# Mutations in an antibody Fv against a bacterial DUF4178 domain-containing protein

Target, a DUF4178 domain-containing protein: MNYIGTWEFHSVGTLNENDEMVYMGAEEYLKSPMPYVDETDPEAVEDEIKERKRTIGGKIALCEEGELYMLQPLPEGVSQEQVDVAVKAGHIKLYDGMMTDDPMRWEERDGEVWLEVGMGMSDDGWVKLSDEEGFLNFMNIRYTKSE

Starting Fv, numbered sequentially along each chain: VH: QVQLVQSGAEVKKPGSSVKVSCKASGGISKFDLVGWVRQAPGQGLEWVGSVIPAFIFPNYARKFQGRVTITADKSSNIAYMELTSLRFEDTAVYYCARGELSYNLKTTDQPSGGQDVWGQGTTVTVSS VL: QSALTQPPSASGSPGQSVTISCTGTYNVNNAEHSFSWYQQHAGKVPKLMIFEVNMQPSGVPDRFSGSKSGNTASLTVSGLQAEDEADYYCSSLNTRHFKYVFGGGTKLTVL

This is the structural model for those sequences.
């Protein structure tokens, strides 16, 4: 499979009542319960929804020469001038109009995608992202290739 | 061996700002969780905010949203917490803490871990 | 408000076992959350005693153990010693958004 390209949010994993991993698409995730959020507090609910939307808008860009960019949408209500200041100051980078940082390393190994995450994160510092269903899965978020 | 060394105590007036530094000798990996926790006199631990260097956005407790900024300088291994519009109730010891996240601890693809390294704490006193 | 409820105090005699509870409104260890216990002696920095419900960091005595049942996690201190007298905090880390919450703390007294 050609892994080079942009991969966008598909679904997010959670455990069901039987401790089985299940994946929810964007619409289902936005409507799903909010444990540890006081649902009678409208500001707390709004903050949780904002964070779920940030997850849903996320992407991963796999580039040639082993570069991988984690991409996030610009926050709502941020002006282009604020973005330009942050970029000039070196606080963020832009990739296709999305916020990112320095790239990470990825490798193809026996037809699978591996991401370098460092020795503390895994035994050898790498984790497999590709799965048998054709997604990239990182931190229980499934990504599907864009076009 | 990682050690976290924080900047010295601060005495501030209400309405001013404080910036506390936290230097990680021994380095911080991209997926380490750097958190800030405070403790007012005689009170429990209260999370202020955290950041993972690999992710762009820090996360803040709602009560601090709008007046706290948490950053990390990857080249120097120094994290910062700046708290503005200081109030008397912000008088506390402010800790930085680091947690090593790991996939090896769960049957899921989501990493987990606890804050295993703590700085010595920085006392911030807000008085007129 | 804290989503994690602890008793404000607990006590035991040397050599006994004491269990401190921490109750959440949802399963305290699921795909989105990582659960931990911290010990804090008076005037000292907090120390991680248990992470991921029941895992011990290096250097923590085996007599500190963690467990869960539904939305209640427990820290058990067996073979209680005078040095175990401290405040104990549970915490939950949301591992999707990396937000913490701490319980209110439990003061453990060794009689």

All structures and binding effects described here were predicted by computation rather than measured.

## 1. Heavy-chain Ile56Leu / light-chain Ala31Pro

Ile56 (CDR-H2) lay against target Met99 and Thr100, and Ala31 (CDR-L1) against target Thr14 and Leu15. Predicted binding was essentially unchanged, and the starting design remained the reference. Leu56 exchanged Met99 for Asp101, while Pro31 kept alanine's partners, so both replacements appeared to do similar work.

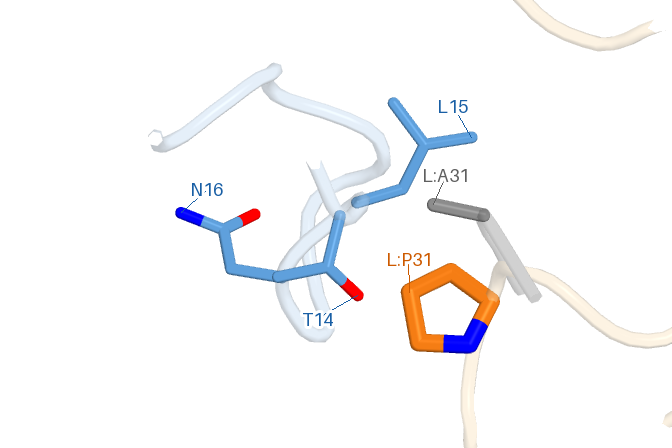
Light-chain Ala31Pro near target Thr14, Leu15 and Asn16, with the old binder overlaid on the new pose (old side chain gray, new orange, target residues blue). Each close-up shows one of several predicted models, with close polar atoms joined by dashes; the text follows the consensus of the predictions, so the two can differ.

## 2. Heavy-chain Asn104Arg / light-chain Tyr26Arg

Asn104 (CDR-H3) had no lasting partner, and Tyr26 (CDR-L1) rested on target Pro35 and Tyr36. This mutant was a better predicted binder and became the reference. Arg104 formed a salt bridge with target Asp123 and hydrogen-bonded to the Met119 backbone. Arg26 kept Pro35 and paired with target Glu39. Long, positive side chains probably suited these acidic loops, although their separate contributions were unresolved.

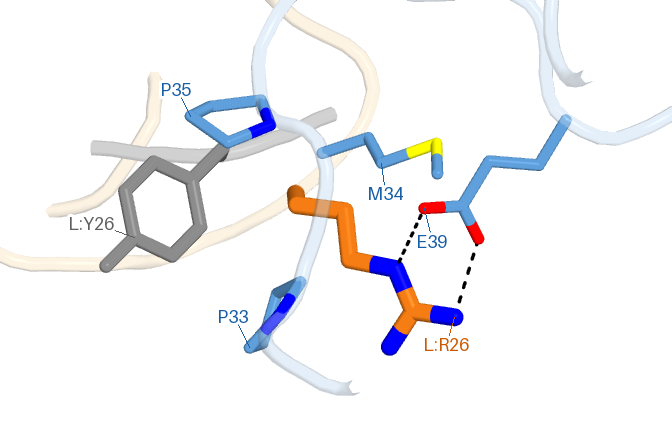
Light-chain Tyr26Arg beside target Pro35 and Glu39, with the old binder overlaid on the new pose.

## 3. Light-chain His33Asn/His97Asn

His33 (CDR-L1) contacted target Tyr36, and His97 (CDR-L3) lay against Glu51 in a target helix. Predicted binding was reduced, and the reference was kept. Asn33 still reached Tyr36, but Asn97 only grazed Glu48 and Glu51. The smaller amide may have covered the helix less well than the histidine ring.

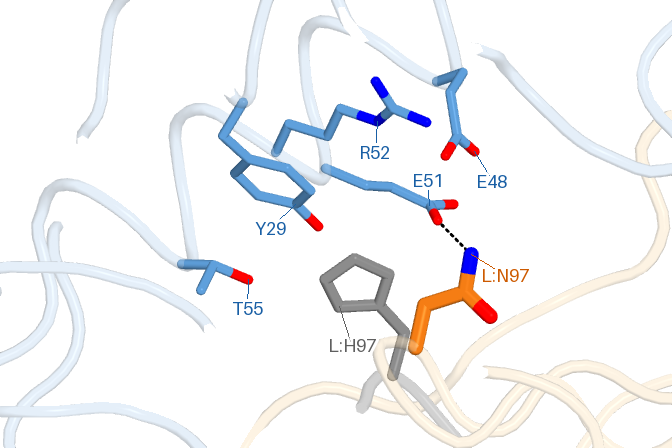
Light-chain His97Asn facing target Glu48, Glu51 and Arg52.

## 4. Heavy-chain Phe57Gln / light-chain Phe35Tyr

Phe57 (CDR-H2) touched target Arg54, Gln72 and Met99, and Phe35 (CDR-L1) touched target Tyr36. The mutations left predicted binding about the same and were not retained. Gln57 kept Arg54 and Met99, whereas Tyr35 lost its contact. New interactions elsewhere may have compensated, and position 57 did not seem to require a ring.

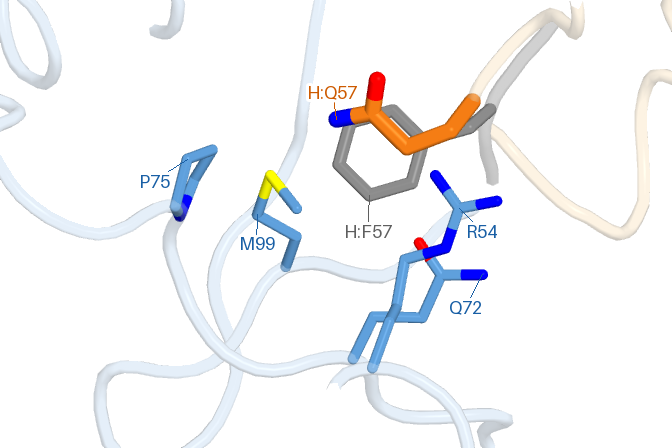
Heavy-chain Phe57Gln among target Arg54, Gln72 and Met99.

## 5. Heavy-chain Lys30Trp/Phe31Tyr

In CDR-H1, Lys30 brushed target Glu116, while Phe31 sat among target Met104, Val117, Met121 and Phe138. The pair was predicted to destabilize the complex and was discarded. Trp30 found no regular partner. Tyr31 hydrogen-bonded to the Glu116 backbone but lost Phe138, and heavy-chain Tyr103 lost its backbone bond to Met121. Accommodating a hydroxyl may have displaced the ring within this hydrophobic patch.

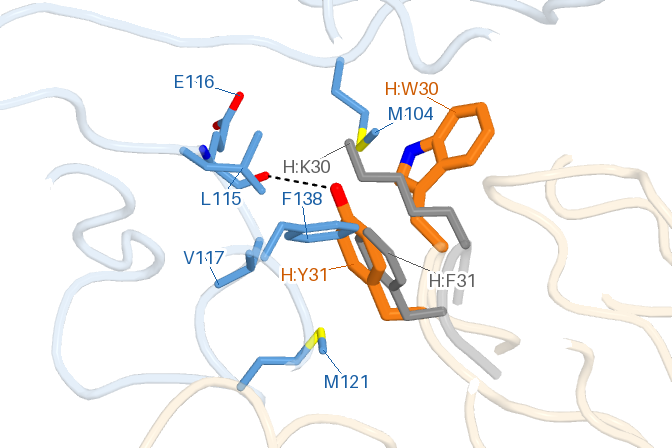
Heavy-chain Lys30Trp/Phe31Tyr near target Met104, Glu116, Val117, Met121 and Phe138.

## 6. Heavy-chain Ile56Phe / light-chain Thr95Ile

In the reference, Ile56 touched target Gln72, Met99 and Thr100, while Thr95 (CDR-L3) made no persistent contact. Predicted binding improved, and both mutations were carried forward. Phe56 covered Met99, Thr100 and Asp101, and Ile95 lightly touched target Met139. Leucine had reached Thr100 and Asp101 without Met99, so the broader ring may have spanned this surface better. A new hydrogen bond from heavy-chain Asn59 to target Glu51 could also have helped.

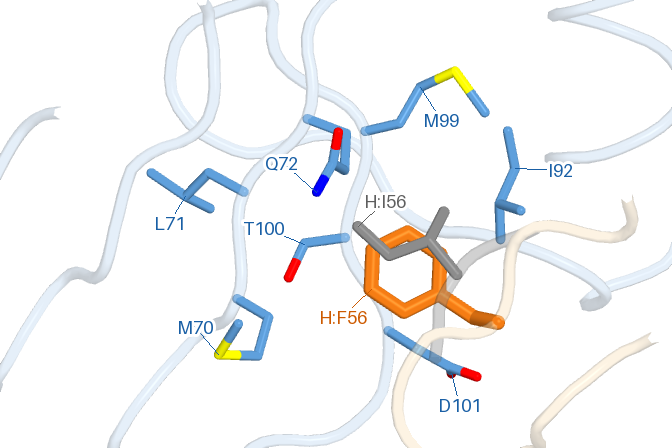
Heavy-chain Ile56Phe near target Gln72, Met99, Thr100 and Asp101.

## 7. Heavy-chain Phe31Ile / light-chain His97Asn

Phe31 occupied its hydrophobic patch, and His97 now contacted target Glu51 and Arg52 and hydrogen-bonded to Thr55. Predicted binding was weaker, so the reference stood. Ile31 gained target Met139 but lost Met104 and Met121, and Asn97 kept only Glu51. Heavy-chain Tyr103 also separated from Met121. Either smaller side chain could have left its site underfilled.

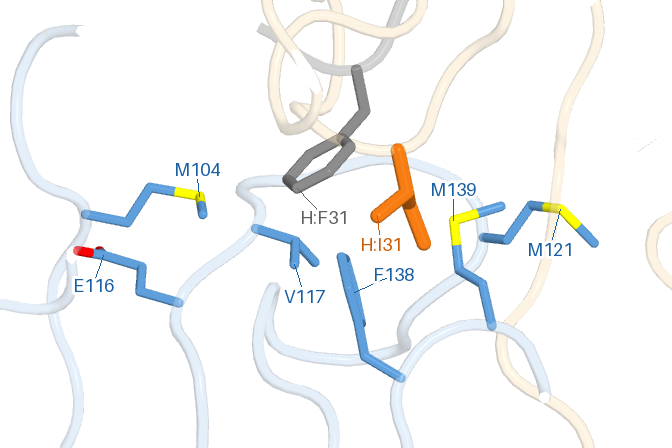
Heavy-chain Phe31Ile among target Met104, Val117, Met121, Phe138 and Met139.

## 8. Heavy-chain Phe57Leu/Thr107Asn

Phe57 lay against target Gln72 and Met99, and Thr107 (CDR-H3) had no regular partner. The mutations were predicted to stabilize the complex, making this mutant the reference. Leu57 kept both contacts, Asn107 gained none, and neighboring Phe56 now reached Gln72. Leucine may have left more room for that ring, but the contacts did not clearly explain the gain.

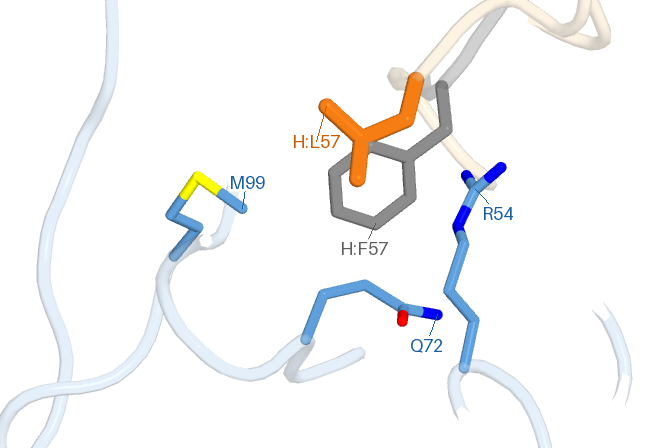
Heavy-chain Phe57Leu beside target Arg54, Gln72 and Met99.

## 9. Heavy-chain Gln110Arg / light-chain Asn94Ser

Gln110 (CDR-H3) and Asn94 (CDR-L3) made only glancing contact with target Asn140 and Glu48, respectively. Predicted binding was greatly reduced, and the mutant was rejected. Ser94 lost its contact, while Arg110 lay against target Met119 and hydrogen-bonded to its backbone. Heavy-chain Tyr103 lost its backbone bond to Met121, and CDR-H2 lost target Met70 and a Gln72 contact. The new arginine interaction may have come at the cost of the surrounding fit.

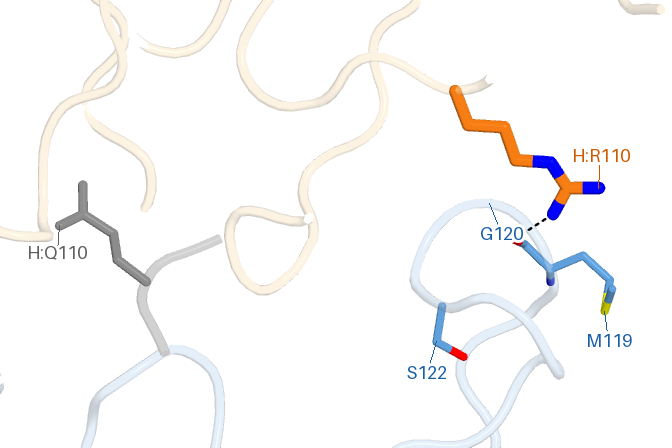
Heavy-chain Gln110Arg near target Met119, Gly120 and Ser122, with the old binder overlaid on the new pose.

## 10. Heavy-chain Asp109Tyr / light-chain Asn30Asp

Asp109 (CDR-H3) skimmed target Asn140, and Asn30 (CDR-L1) loosely bordered target Thr14, Leu15, Pro35 and Tyr36. With predicted binding effectively unchanged, neither mutation was adopted. Asp30 remained peripheral. Tyr109 reached target Val127, but heavy-chain Tyr103 lost its hydrogen bond to the target Met139 backbone, possibly offsetting that addition.

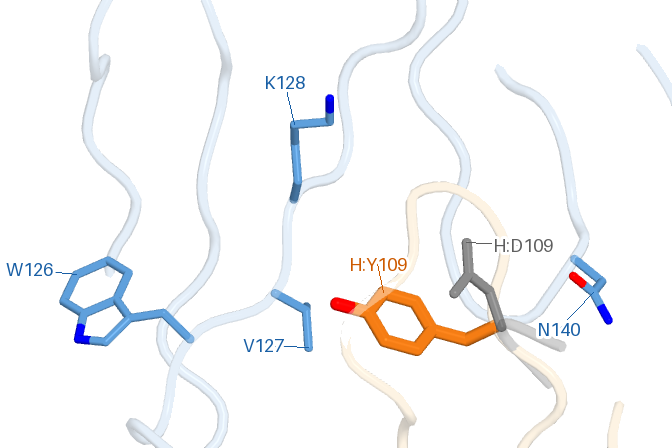
Heavy-chain Asp109Tyr near target Val127 and Asn140.

## 11. Heavy-chain Arg104Lys / light-chain Ser92Lys

Arg104 paired with target Asp123 and hydrogen-bonded to the backbone of Met119, Gly120 and Ser122. Ser92 (CDR-L3) grazed target Tyr36. The mutant was a poorer predicted binder and was set aside. Lys104 kept the Met119 bond but lost the others and the salt bridge, while Lys92 only brushed target Pro35. Positive charge alone seemed insufficient at 104, probably because arginine's guanidinium group can donate hydrogen bonds across a wider span.

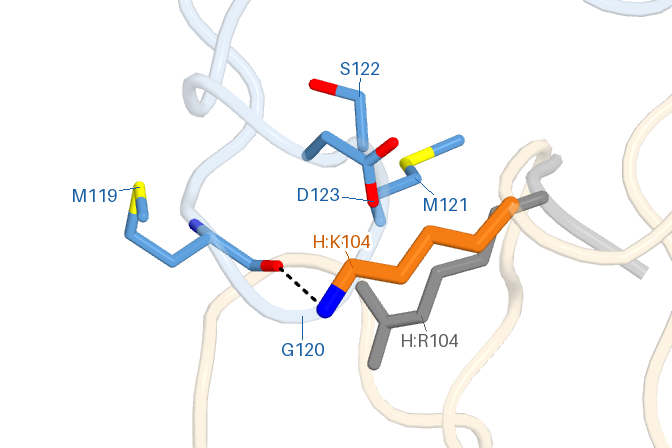
Heavy-chain Arg104Lys at the target loop from Met119 to Asp123.

## 12. Heavy-chain Lys30Arg/Asn59Arg

Lys30 lightly touched target Pro103 and Met104, and Asn59 (CDR-H2) hydrogen-bonded to target Glu51. Predicted binding held level, and the reference stayed. Arg30 bonded to the backbone of target Asp102 and Pro103. Arg59 formed a salt bridge with Glu51 but also approached target Arg54. That repulsion, together with light-chain His97 losing some of its hold on the helix, may have canceled the gains.

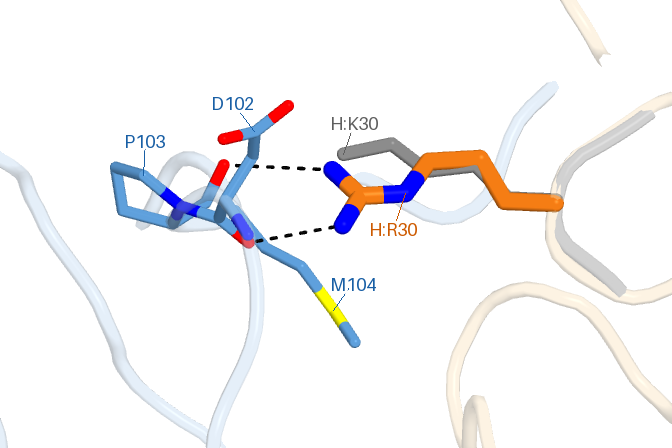
Heavy-chain Lys30Arg beside target Asp102, Pro103 and Met104.

## 13. Heavy-chain Phe56Leu / light-chain Glu32Val

Phe56 spanned target Met70, Gln72, Met99, Thr100 and Asp101. Glu32 (CDR-L1) hydrogen-bonded to target Tyr29 but lay near the like-charged Glu48. Predicted binding weakened, and both mutations were dropped. Leu56 lost Met70 and Gln72, again suggesting that a ring covered more of this surface. Val32 only skimmed target Gly13, removing the charge conflict but also the hydrogen bond.

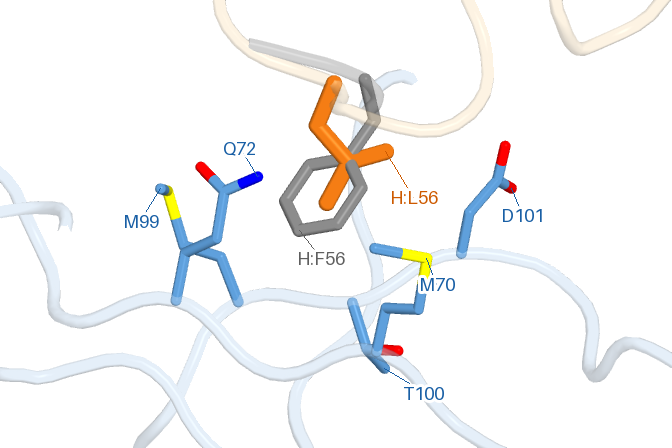
Heavy-chain Phe56Leu near target Met70, Gln72, Met99, Thr100 and Asp101.

## 14. Heavy-chain Tyr103Phe / light-chain His97Tyr

Tyr103 (CDR-H3) contacted target Met121, Val127, Phe138 and Met139 and hydrogen-bonded to the Met139 backbone. His97 bonded to target Tyr29, Thr55 and the Glu51 backbone. The mutations were predicted to destabilize the complex and were not kept. Phe103 preserved the packing and the backbone pairing with Met121 but, lacking a hydroxyl, lost the Met139 bond. Tyr97 traded histidine's bonds for one to target Glu48. Either polar loss could have been responsible.

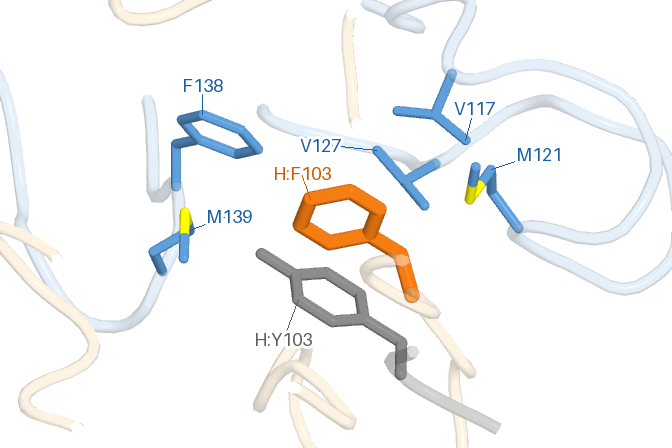
Heavy-chain Tyr103Phe among target Val117, Met121, Val127, Phe138 and Met139.

## 15. Heavy-chain Asn59Gly / light-chain Asn94Ser

Asn59 hydrogen-bonded to target Glu51, and Asn94 lay at the edge of target Glu48. Predicted binding was reduced, leaving the reference in place. Neither replacement maintained a contact, and heavy-chain Tyr103 lost target Phe138 and its bond to Met139. Losing the Glu51 partner was a plausible cause, but Asn94Ser also appeared in mutant 9 and may have contributed to both declines.

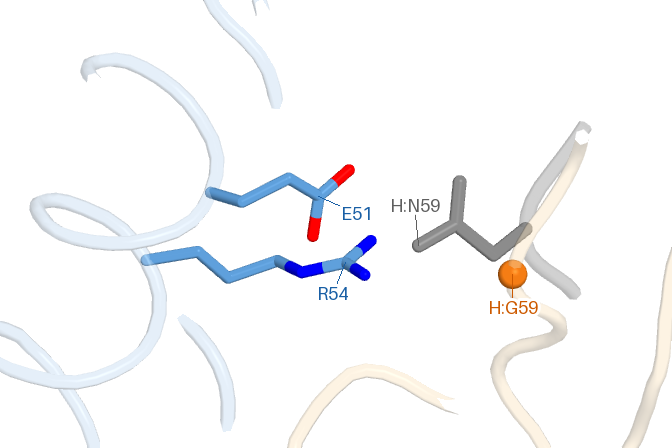
Heavy-chain Asn59Gly opposite target Glu51 and Arg54.

## 16. Heavy-chain Phe31Leu / light-chain Asn29Leu

Phe31 contacted target Met104, Val117, Met121 and Phe138, while Asn29 (CDR-L1) touched target Leu15 and hydrogen-bonded to Asp19. The result was a poorer predicted binder, which was not adopted. Leu29 could not form that bond, and Leu31 lost Met121. As with tyrosine and isoleucine at 31, heavy-chain Tyr103 loosened from Met121, suggesting that phenylalanine helped seat its neighbor.

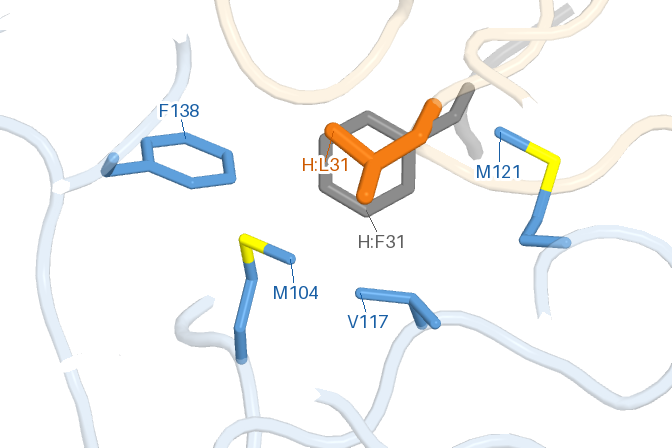
Heavy-chain Phe31Leu among target Met104, Val117, Met121 and Phe138.

## Final design and target preferences

Mutant 8 was the best overall, with much stronger predicted binding than the starting design and a confidently modeled interface. It carried heavy-chain Ile56Phe/Phe57Leu/Asn104Arg/Thr107Asn and light-chain Tyr26Arg/Thr95Ile.

Final sequence: VH: QVQLVQSGAEVKKPGSSVKVSCKASGGISKFDLVGWVRQAPGQGLEWVGSVIPAFFLPNYARKFQGRVTITADKSSNIAYMELTSLRFEDTAVYYCARGELSYRLKNTDQPSGGQDVWGQGTTVTVSS VL: QSALTQPPSASGSPGQSVTISCTGTRNVNNAEHSFSWYQQHAGKVPKLMIFEVNMQPSGVPDRFSGSKSGNTASLTVSGLQAEDEADYYCSSLNIRHFKYVFGGGTKLTVL

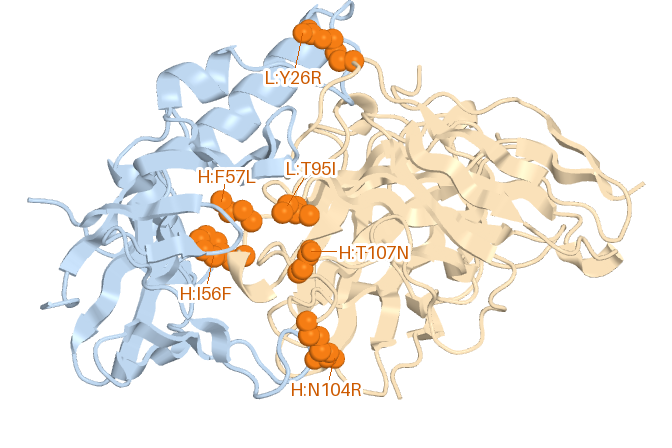
The final complex, with the target pale blue, the binder pale orange and side chains differing from the start as orange spheres.

Because mutations were tested in pairs, single-position preferences remained inferences. The predictions favored aromatic side chains on the target's methionine-rich surfaces: heavy-chain Phe31 and Tyr103 around target Met121 and Phe138, and heavy-chain Phe56, with the smaller Leu57 beside it, over target Gln72 and Met99. They favored arginine at heavy-chain 104 and light-chain 26, facing target Asp123 and Glu39. At target Glu51, they favored light-chain His97 and a hydrogen-bond donor at heavy-chain 59.

The predictions argued against replacing heavy-chain Phe31 or light-chain His97, shrinking heavy-chain Phe56, substituting lysine for heavy-chain Arg104, or removing the hydroxyl of heavy-chain Tyr103. Added positive charge was not favored everywhere, and heavy-chain Gln110Arg with light-chain Asn94Ser was the combination most to be avoided.